Q: The target is a DUF6894 family protein from Methylobacterium, with this sequence: MPLYFFNVHDNGPAAWDDIGSNLTCREDIESHAMRLIIAARSRHKTHGQIGVTTTVLVQYEDGGIALTAIDRPGRDVLFVWSADRQ

The starting binder is this nanobody: QVQLQESGGGLVQAGGSLRLSCTVSGRIPSDDAMGWFRQAAGKGREFVAAMSWGDGDTYHTDSVKGRFTISKDSAKNTMYLQMNSLKPEDTAVYYCAHLKFYRYGNRFVLRTNWGQGTQVTVSS

Backbone model:
């Protein structure tokens, strides 16, 4: 079962995932990324931050990118899966 | 730790409506989020809708936009999912979730507290 690390990039310093998550299907991986995006949106709103783009880079243990999830204000979240590995 | 209890699930014919409730025991900070996720048999847990607890925007996945509406009643500490125009593909166990994001310098922890789930079955 692959171990994925969900690293969050927004308007501040990157937030690194030191723990990782063992996930097996794309739905669960996307769901995890969505939870981070939703939490980030809530924090941005309570801190008066407007127009913040949040990117979740989902990486394997070796640093390779599995998924890029991009949340831009006023747009749907874009999920971009890298080829191979699964 | 907050506890979440879903209710309002059941059997309904296609085209029908249900309203799910998620009652929260404990205080949800205003910068936290709450959401609804669902899991069909043999599948992963899919995002449905979410909202910022403090007074934030709502977000809905594309397949439910126009049919489902997330809302809350802060006085009752309760989140709702109004589900209209239900389809058989909406059949799933629906979970409410509390999403808390902790940041420690350059590190973070996401804590997700899940309810126990409520079954929604849409017959054709």
């Amino acid at each position: 079962m692959p171990l994925y690390f969900f690293n969050v990039h927004d308007n501040g310093p990157a937030a690194w995932d030191d723990i990782g998550s063992n996930l097996t299907c794309r739905e669960d991986i996307e769901s995890h990324a969505m939870r981070l995006i939703i939490a980030a949106r809530s924090r941005h709103k309570t801190h008066g931050q407007i127009g913040v783009t949040t990117t979740v880079l989902v990486q394997y243990e070796d640093g390779g990118i599995a998924l890029t999830a991009i949340d831009r204000p006023g747009r749907d979240v874009l999920f971009v899966w890298s080829a191979d590995r699964q | 730790q907050v506890q979440l209890q879903e209710s309002g699930g059941g059997l309904v014919q296609a085209g029908g409506s249900l309203r799910l409730s998620c009652t929260v025991s404990g205080r949800i900070p205003s910068d936290d989020a709450m959401g609804w996720f669902r899991q069909a048999a043999g599948k992963g847990r899919e995002f449905v809708a979410a909202m910022s607890w403090g007074d934030g925007d709502t977000y809905h996945t594309d397949s439910v936009k126009g049919r489902f509406t997330i809302s809350k009643d802060s006085a009752k500490n309760t989140m709702y999912l109004q589900m209209n125009s239900l389809k058989p593909e909406d059949t799933a166990v629906y979970y409410c979730a509390h999403l808390k994001f902790y940041r420690y310098g350059n590190r973070f922890v996401l804590r997700t507290n899940w309810g126990q789930g409520t079954q929604v079955t849409v017959s054709s």

Where do they meet?

A: Every structure and binding outcome here is predicted, and none is measured. The site centers on a target helix carrying R35, L36, I38 and S42, beside a loop running through A15, W16 and D18. The nanobody covers the helix with its framework and binding loops (CDRs), while CDR3 also reaches the target loop. Numbering is sequential along each chain, without an antibody scheme.

Q: What happens with A33I, S52N, F101Y and F108Y in the nanobody?

A: Predicted binding is improved, making this the incumbent, the best design so far and the base for further mutations. In CDR1, I33 keeps alanine's contact with target I38 and also reaches S42. In CDR2, N52 hydrogen-bonds to target S42, which serine only rests against. In CDR3, Y101 stays on target L36 and A39 but trades a backbone hydrogen bond with R43 for packing. Y108 keeps most of phenylalanine's contacts and adds a hydrogen bond to the target F6 backbone, presumably through its hydroxyl. Some contacts go, including binder D31's salt bridge to target R43. No single mutation can take the credit.

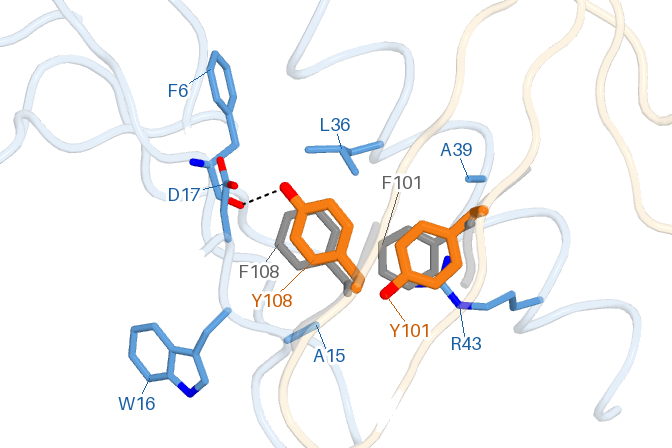
F108Y and F101Y near target F6, W16, L36 and R43, with old side chains gray, new ones orange and target residues blue. Dashes in these pictures mark polar contacts in a single prediction; the text goes by what most predictions agree on, which may be fewer bonds.

Q: What about N106Y in CDR3?

A: Predicted binding is essentially unchanged, so the incumbent stays. Tyrosine loses asparagine's packing against target W16 but keeps the hydrogen bond between their backbones, which needs no particular side chain.

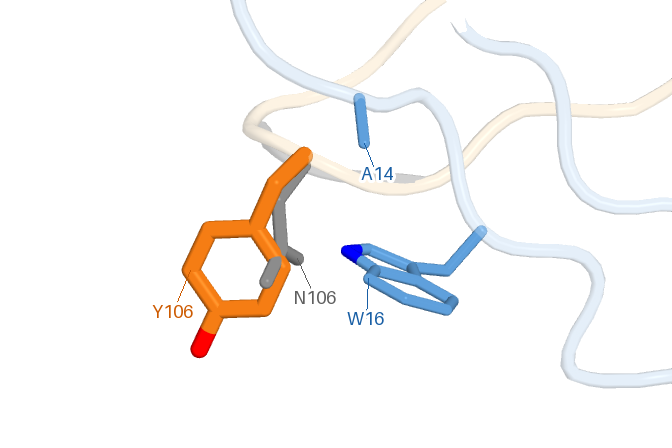
N106Y beside target A14 and W16.

Q: And D55E, R103Y, R107Y and T112V together?

A: Predicted affinity falls sharply, and the nanobody cannot be placed reliably. In the incumbent, CDR2's D55 only grazes target K45. In CDR3, R103 hydrogen-bonds to the backbone of target P13 and A14, R107 forms a salt bridge with target D18, and T112 hydrogen-bonds to target R35. Losing the arginine charges and the threonine hydroxyl plausibly hurts, though their effects cannot be separated.

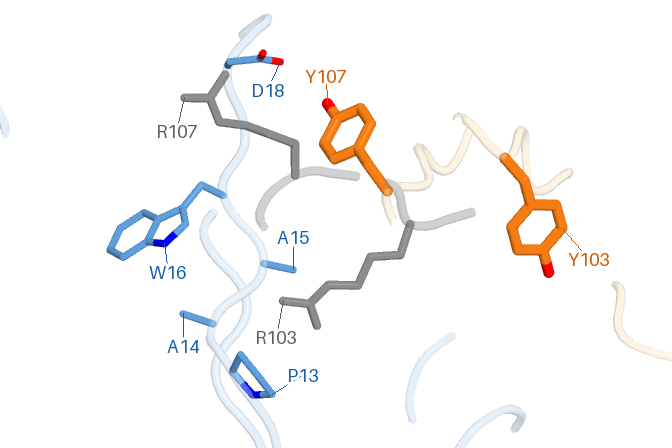
R107Y and R103Y laid onto the incumbent's pose, near target P13, A14 and D18.

Q: How does A50G fare?

A: The modelled interaction gets weaker. This CDR2 alanine rests its methyl group on target I38, whereas glycine makes no lasting contact. Even that small hydrophobic contact seems useful, although glycine may also loosen the backbone.

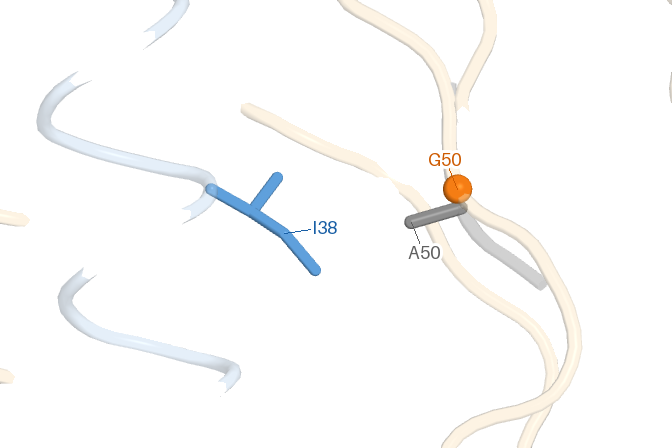
A50G next to target I38.

Q: What does L110Y do?

A: The design is much less likely to bind, by the model. CDR3's L110 lies against target R35 and L36, and with tyrosine there is no dependable arrangement of the complex. A longer, rigid ring may not fit where leucine meets the helix.

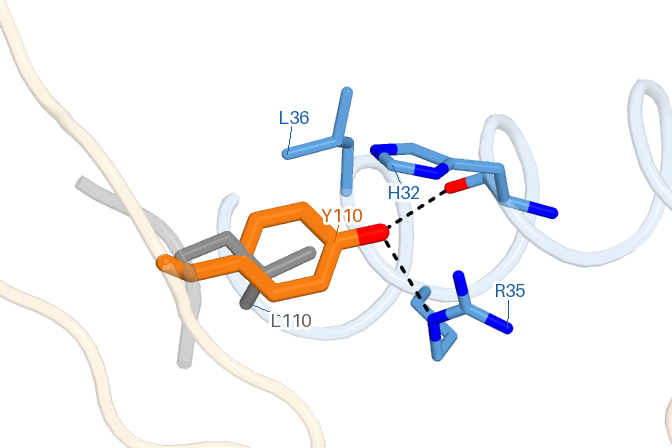
L110Y with target H32, R35 and L36.

Q: Suppose the mutations are Y59K, R103S, N106A and T112A?

A: Predicted binding is greatly reduced, with no trustworthy placement. CDR2's Y59 lies on target I38 and R41, so lysine would remove a ring and bring positive charge near an arginine. The other mutations shorten binder R103 and N106, which contact the target loop, and remove T112's hydroxyl beside target R35. Any of these could contribute.

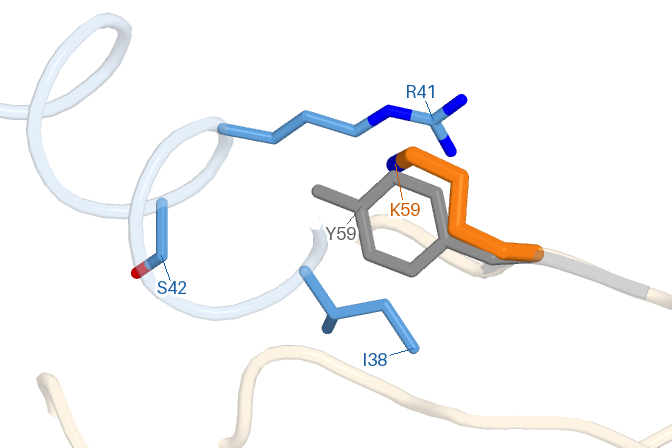
Y59K overlaid on the incumbent's pose, with target I38, R41 and S42.

Q: What comes of A50Y, N52E, L99Q and L110S?

A: The modelled interaction gets far weaker, and its geometry is uncertain. All the replaced residues face the target helix: A50 meets target I38, N52 bonds to target S42, and CDR3's L99 and L110 lean on target R35. Polar replacements for the leucines probably sacrifice packing, while tyrosine could crowd the space alanine fills, but no mutation is isolated here.

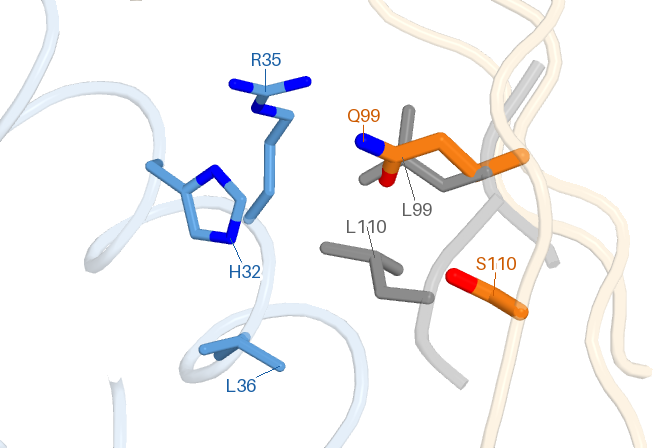
L110S and L99Q placed on the incumbent's pose, by target H32, R35 and L36.

Q: What about Y108S alone?

A: Predicted affinity falls steeply. Y108 spreads across target A15, W16, D17 and L36 and bonds to the F6 backbone, linking loop, helix and strand. The serine design has no reliable pose. Serine retains a hydroxyl, so the ring's bulk and reach appear to be what is missing.

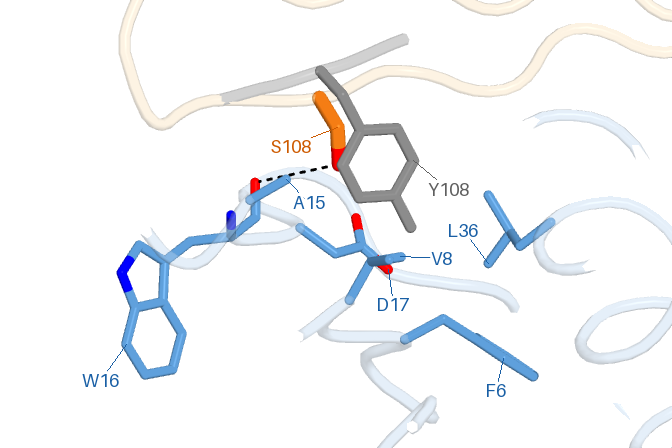
Y108S among target F6, A15, W16, D17 and L36.

Q: And N52A?

A: By the model, binding is far less likely, and no clear docking emerges. Alanine cannot make N52's hydrogen bond to target S42. The starting design docks with serine here and lacks that bond too, so the bond is probably only part of the explanation. A small polar side chain may suit this spot.

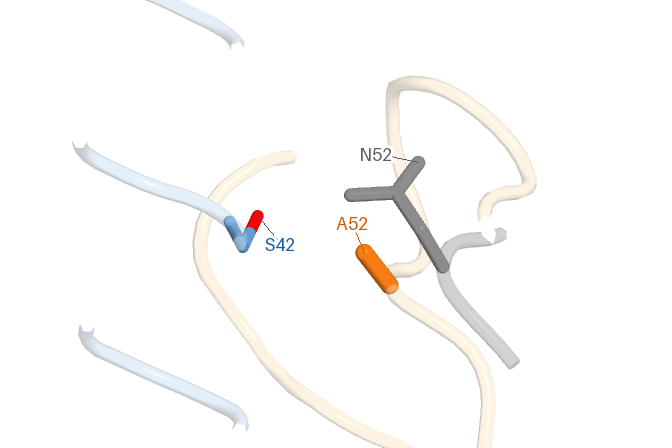
N52A beside target S42.

Q: How do N52S, D57R, R103Y and Y108F do together?

A: Predicted binding is strongly reduced, leaving the pose unresolved. N52S and Y108F restore starting residues that lack the hydrogen bonds to target S42 and F6. D57R, in CDR2, replaces the salt-bridge partner of target K45 with a like charge, and R103Y alters a contact with the target loop. Repulsion is a plausible contributor among several.

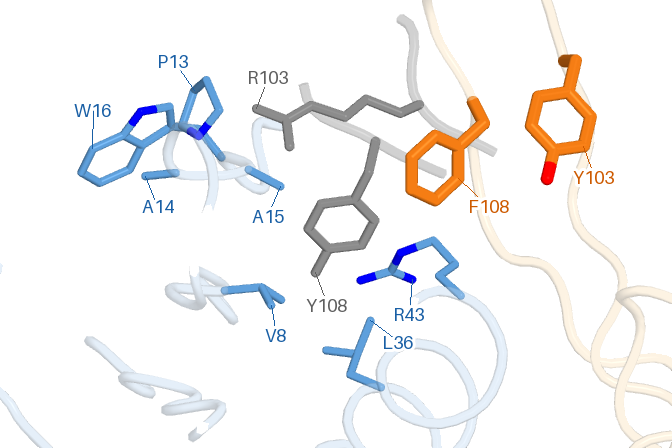
Y108F and R103Y superimposed on the incumbent's pose, near target P13, A15, W16 and L36.

Q: What is the effect of L99W?

A: Predicted affinity rises, and this design becomes the incumbent. Where leucine touches only target R35, tryptophan lies against both R35 and I38 and hydrogen-bonds to the R35 backbone. Binder L110 also picks up target H32. The broad indole ring seems to cover the helix better while offering an NH as a donor.

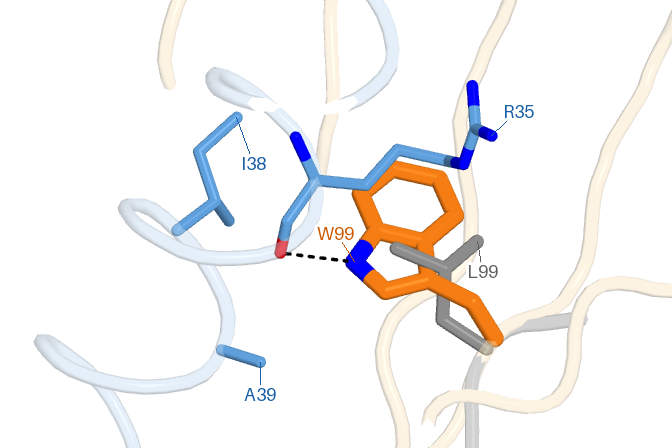
L99W with target R35, I38 and A39.

Q: With W99 in place, what does N106Y do?

A: The modelled interaction is about as strong as before, and the incumbent keeps N106. The backbone bond to target W16 again survives while the packing goes. Binder D62 gains a contact with target D76, to no evident benefit.

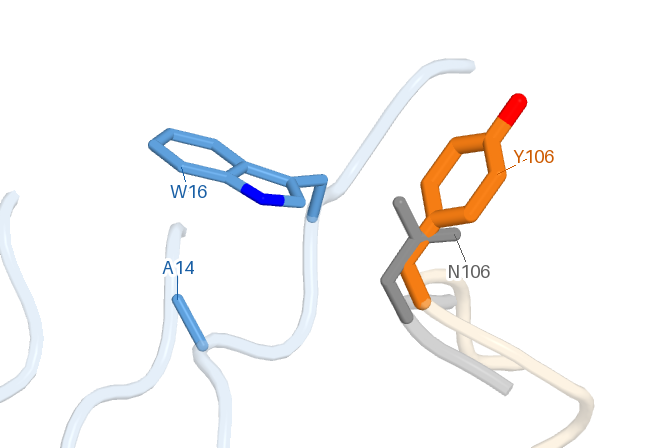
N106Y near target A14 and W16.

Q: What about A50L, D55S, R103T and Y108R?

A: Predicted affinity falls a long way, with no convincing complex. Arginine would put a charge where Y108 contacts hydrophobic target residues such as V8 and L36. Leucine adds bulk by target I38, serine gives up the salt bridge D55 makes to target K45 in this incumbent, and threonine has less reach than R103 toward target P13. The blame cannot be apportioned.

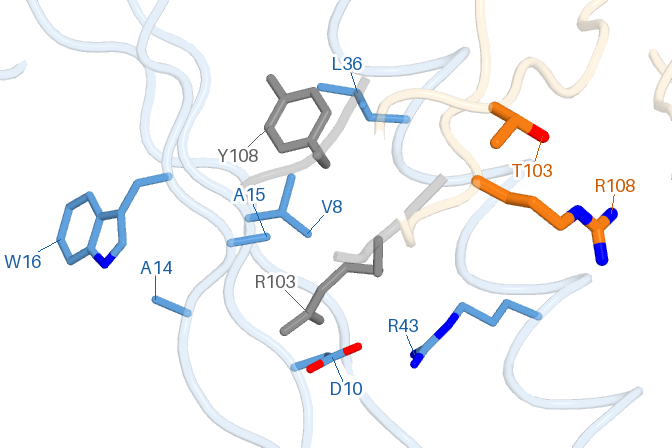
Y108R and R103T laid onto the incumbent's pose, around target V8, A15, W16 and L36.

Q: How does V109R fare?

A: The design is more likely to bind, by the model, and takes over as the incumbent. This CDR3 valine has no stable contact with the target, but arginine forms a salt bridge with target D18 and lies against I19. Its length and charge apparently put an idle position to use, beside an aspartate that binder R107 already engages.

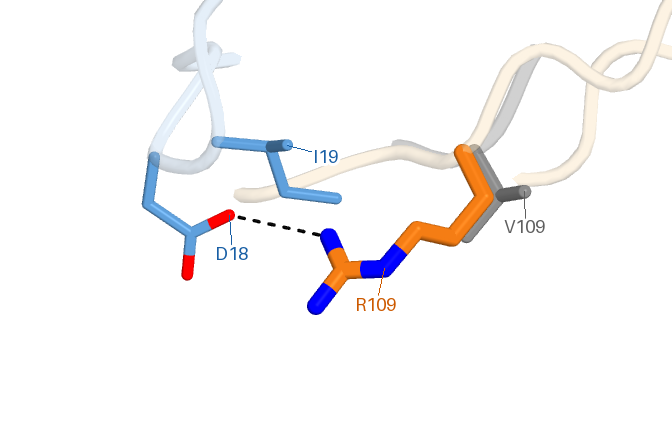
V109R beside target D18 and I19.

Q: And Y108P?

A: The modelled interaction gets much weaker, and the nanobody has no settled position. Proline cannot reproduce tyrosine's broad packing or its bond to the target F6 backbone, and it may distort CDR3. As with serine, losing the aromatic ring is the likely problem.

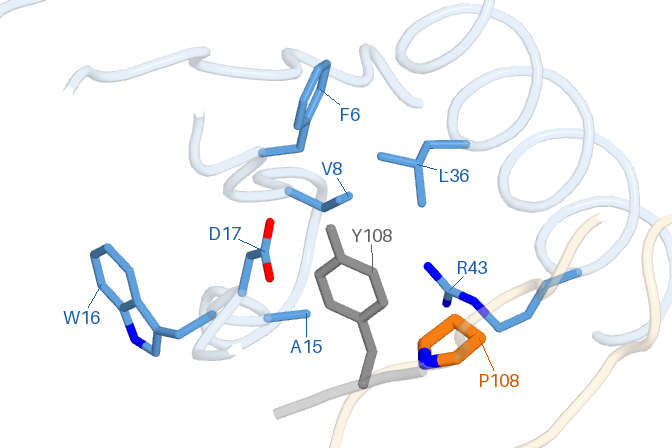
Y108P overlaid on the incumbent's pose, among target F6, V8, W16 and L36.

Q: What follows from D31G, D55G, Y101R and L110P?

A: Predicted binding is heavily reduced, and no pose is dependable. Binder D31, in CDR1, and D55 only brush the target. Y101, however, covers target L36 and A39, and L110 meets target H32 and L36. A charge and a proline could disrupt that packing, although added flexibility from the glycines may matter too.

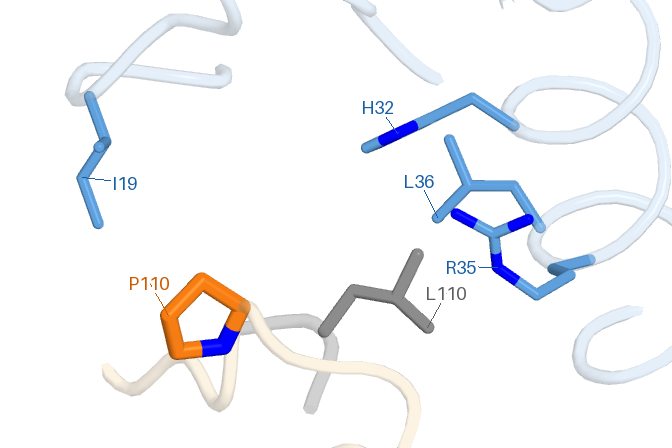
L110P placed on the incumbent's pose, by target H32, R35 and L36.

Q: What does Y59R do by itself?

A: It makes binding far less likely, by the model, with no reliable placement. Tyrosine's ring lies on target I38 and R41. Arginine probably covers the isoleucine less well and may repel R41. That fits the earlier design containing Y59K, and here the position is isolated.

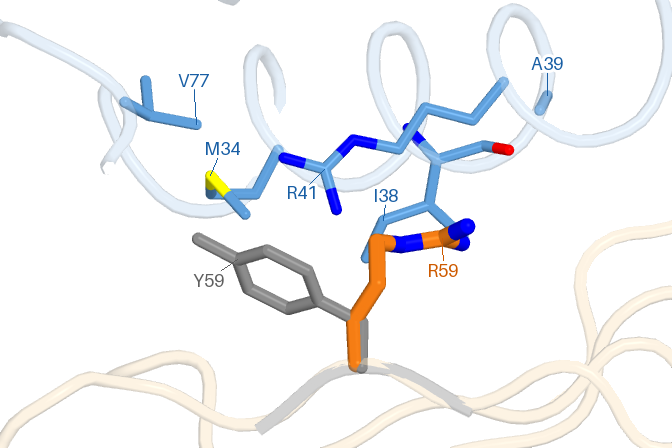
Y59R near target M34, I38 and R41.

Q: How about D55W?

A: Predicted affinity holds roughly level, so the incumbent remains. Aspartate hardly reaches target K45, whereas tryptophan rests on target K45 and T46 and hydrogen-bonds to T46. The contacts do not explain why this brings no gain.

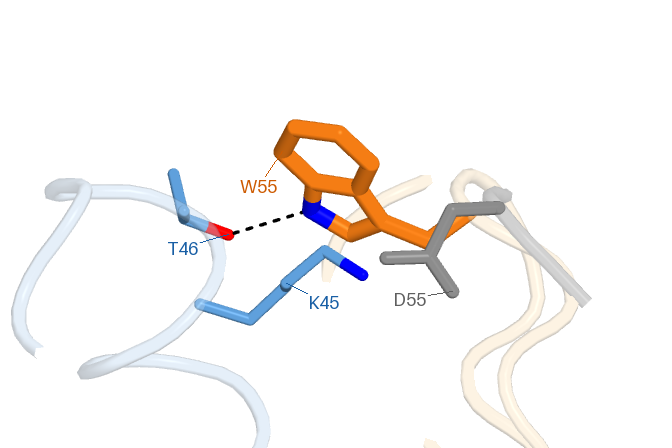
D55W next to target K45 and T46.

Q: And D31S, W99A, Y101Q and Y108E?

A: Predicted affinity falls drastically, and the complex is undetermined. Binder D31 is only just in reach of target S42, but the other mutations strip aromatic rings from target R35, L36, I38 and the adjoining loop. Glutamate would also bring negative charge near target D17. Lost packing is a likely cause, though it cannot be pinned on one position.

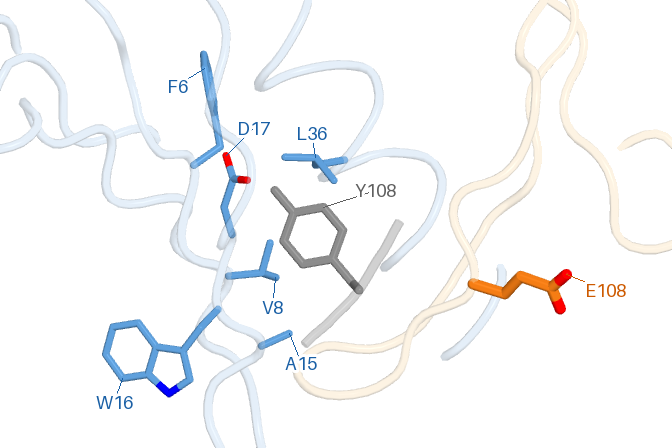
Y108E superimposed on the incumbent's pose, among target F6, W16, D17 and L36.

Q: Which design is best overall?

A: It is the one carrying A33I, S52N, L99W, F101Y, F108Y and V109R, whose predicted binding is greatly improved over the start, with a confidently modelled interface. Its sequence is: QVQLQESGGGLVQAGGSLRLSCTVSGRIPSDDIMGWFRQAAGKGREFVAAMNWGDGDTYHTDSVKGRFTISKDSAKNTMYLQMNSLKPEDTAVYYCAHWKYYRYGNRYRLRTNWGQGTQVTVSS

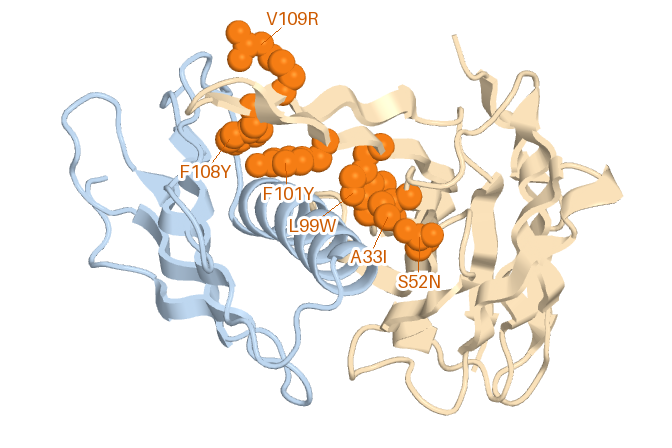
The whole final complex, with the target pale blue, the binder pale orange and side chains that differ from the start as orange spheres.

Q: So what does this target want from a binder?

A: Along the target helix, the predictions favor well-fitted hydrophobic and aromatic side chains. Binder W99 covers target R35 and I38, Y101 and L110 meet target L36, and I33, A50 and Y59 gather around target I38. They also favor a small polar residue, N52, facing target S42. Framework residues F37, F47 and W114 add packing, though no mutation tests them.

At the target loop, they favor an aromatic ring at binder position 108, where tyrosine also bonds to the target F6 backbone, and a long positive side chain at 109 facing target D18. Binder positions 55 and 106 accept tryptophan and tyrosine, respectively, without benefit.

The predictions argue against removing the binder's ring at 108, or placing tyrosine at 110, arginine at 59, alanine at 52 or glycine at 50. They also disfavor changing the charge or character of several established contacts at once.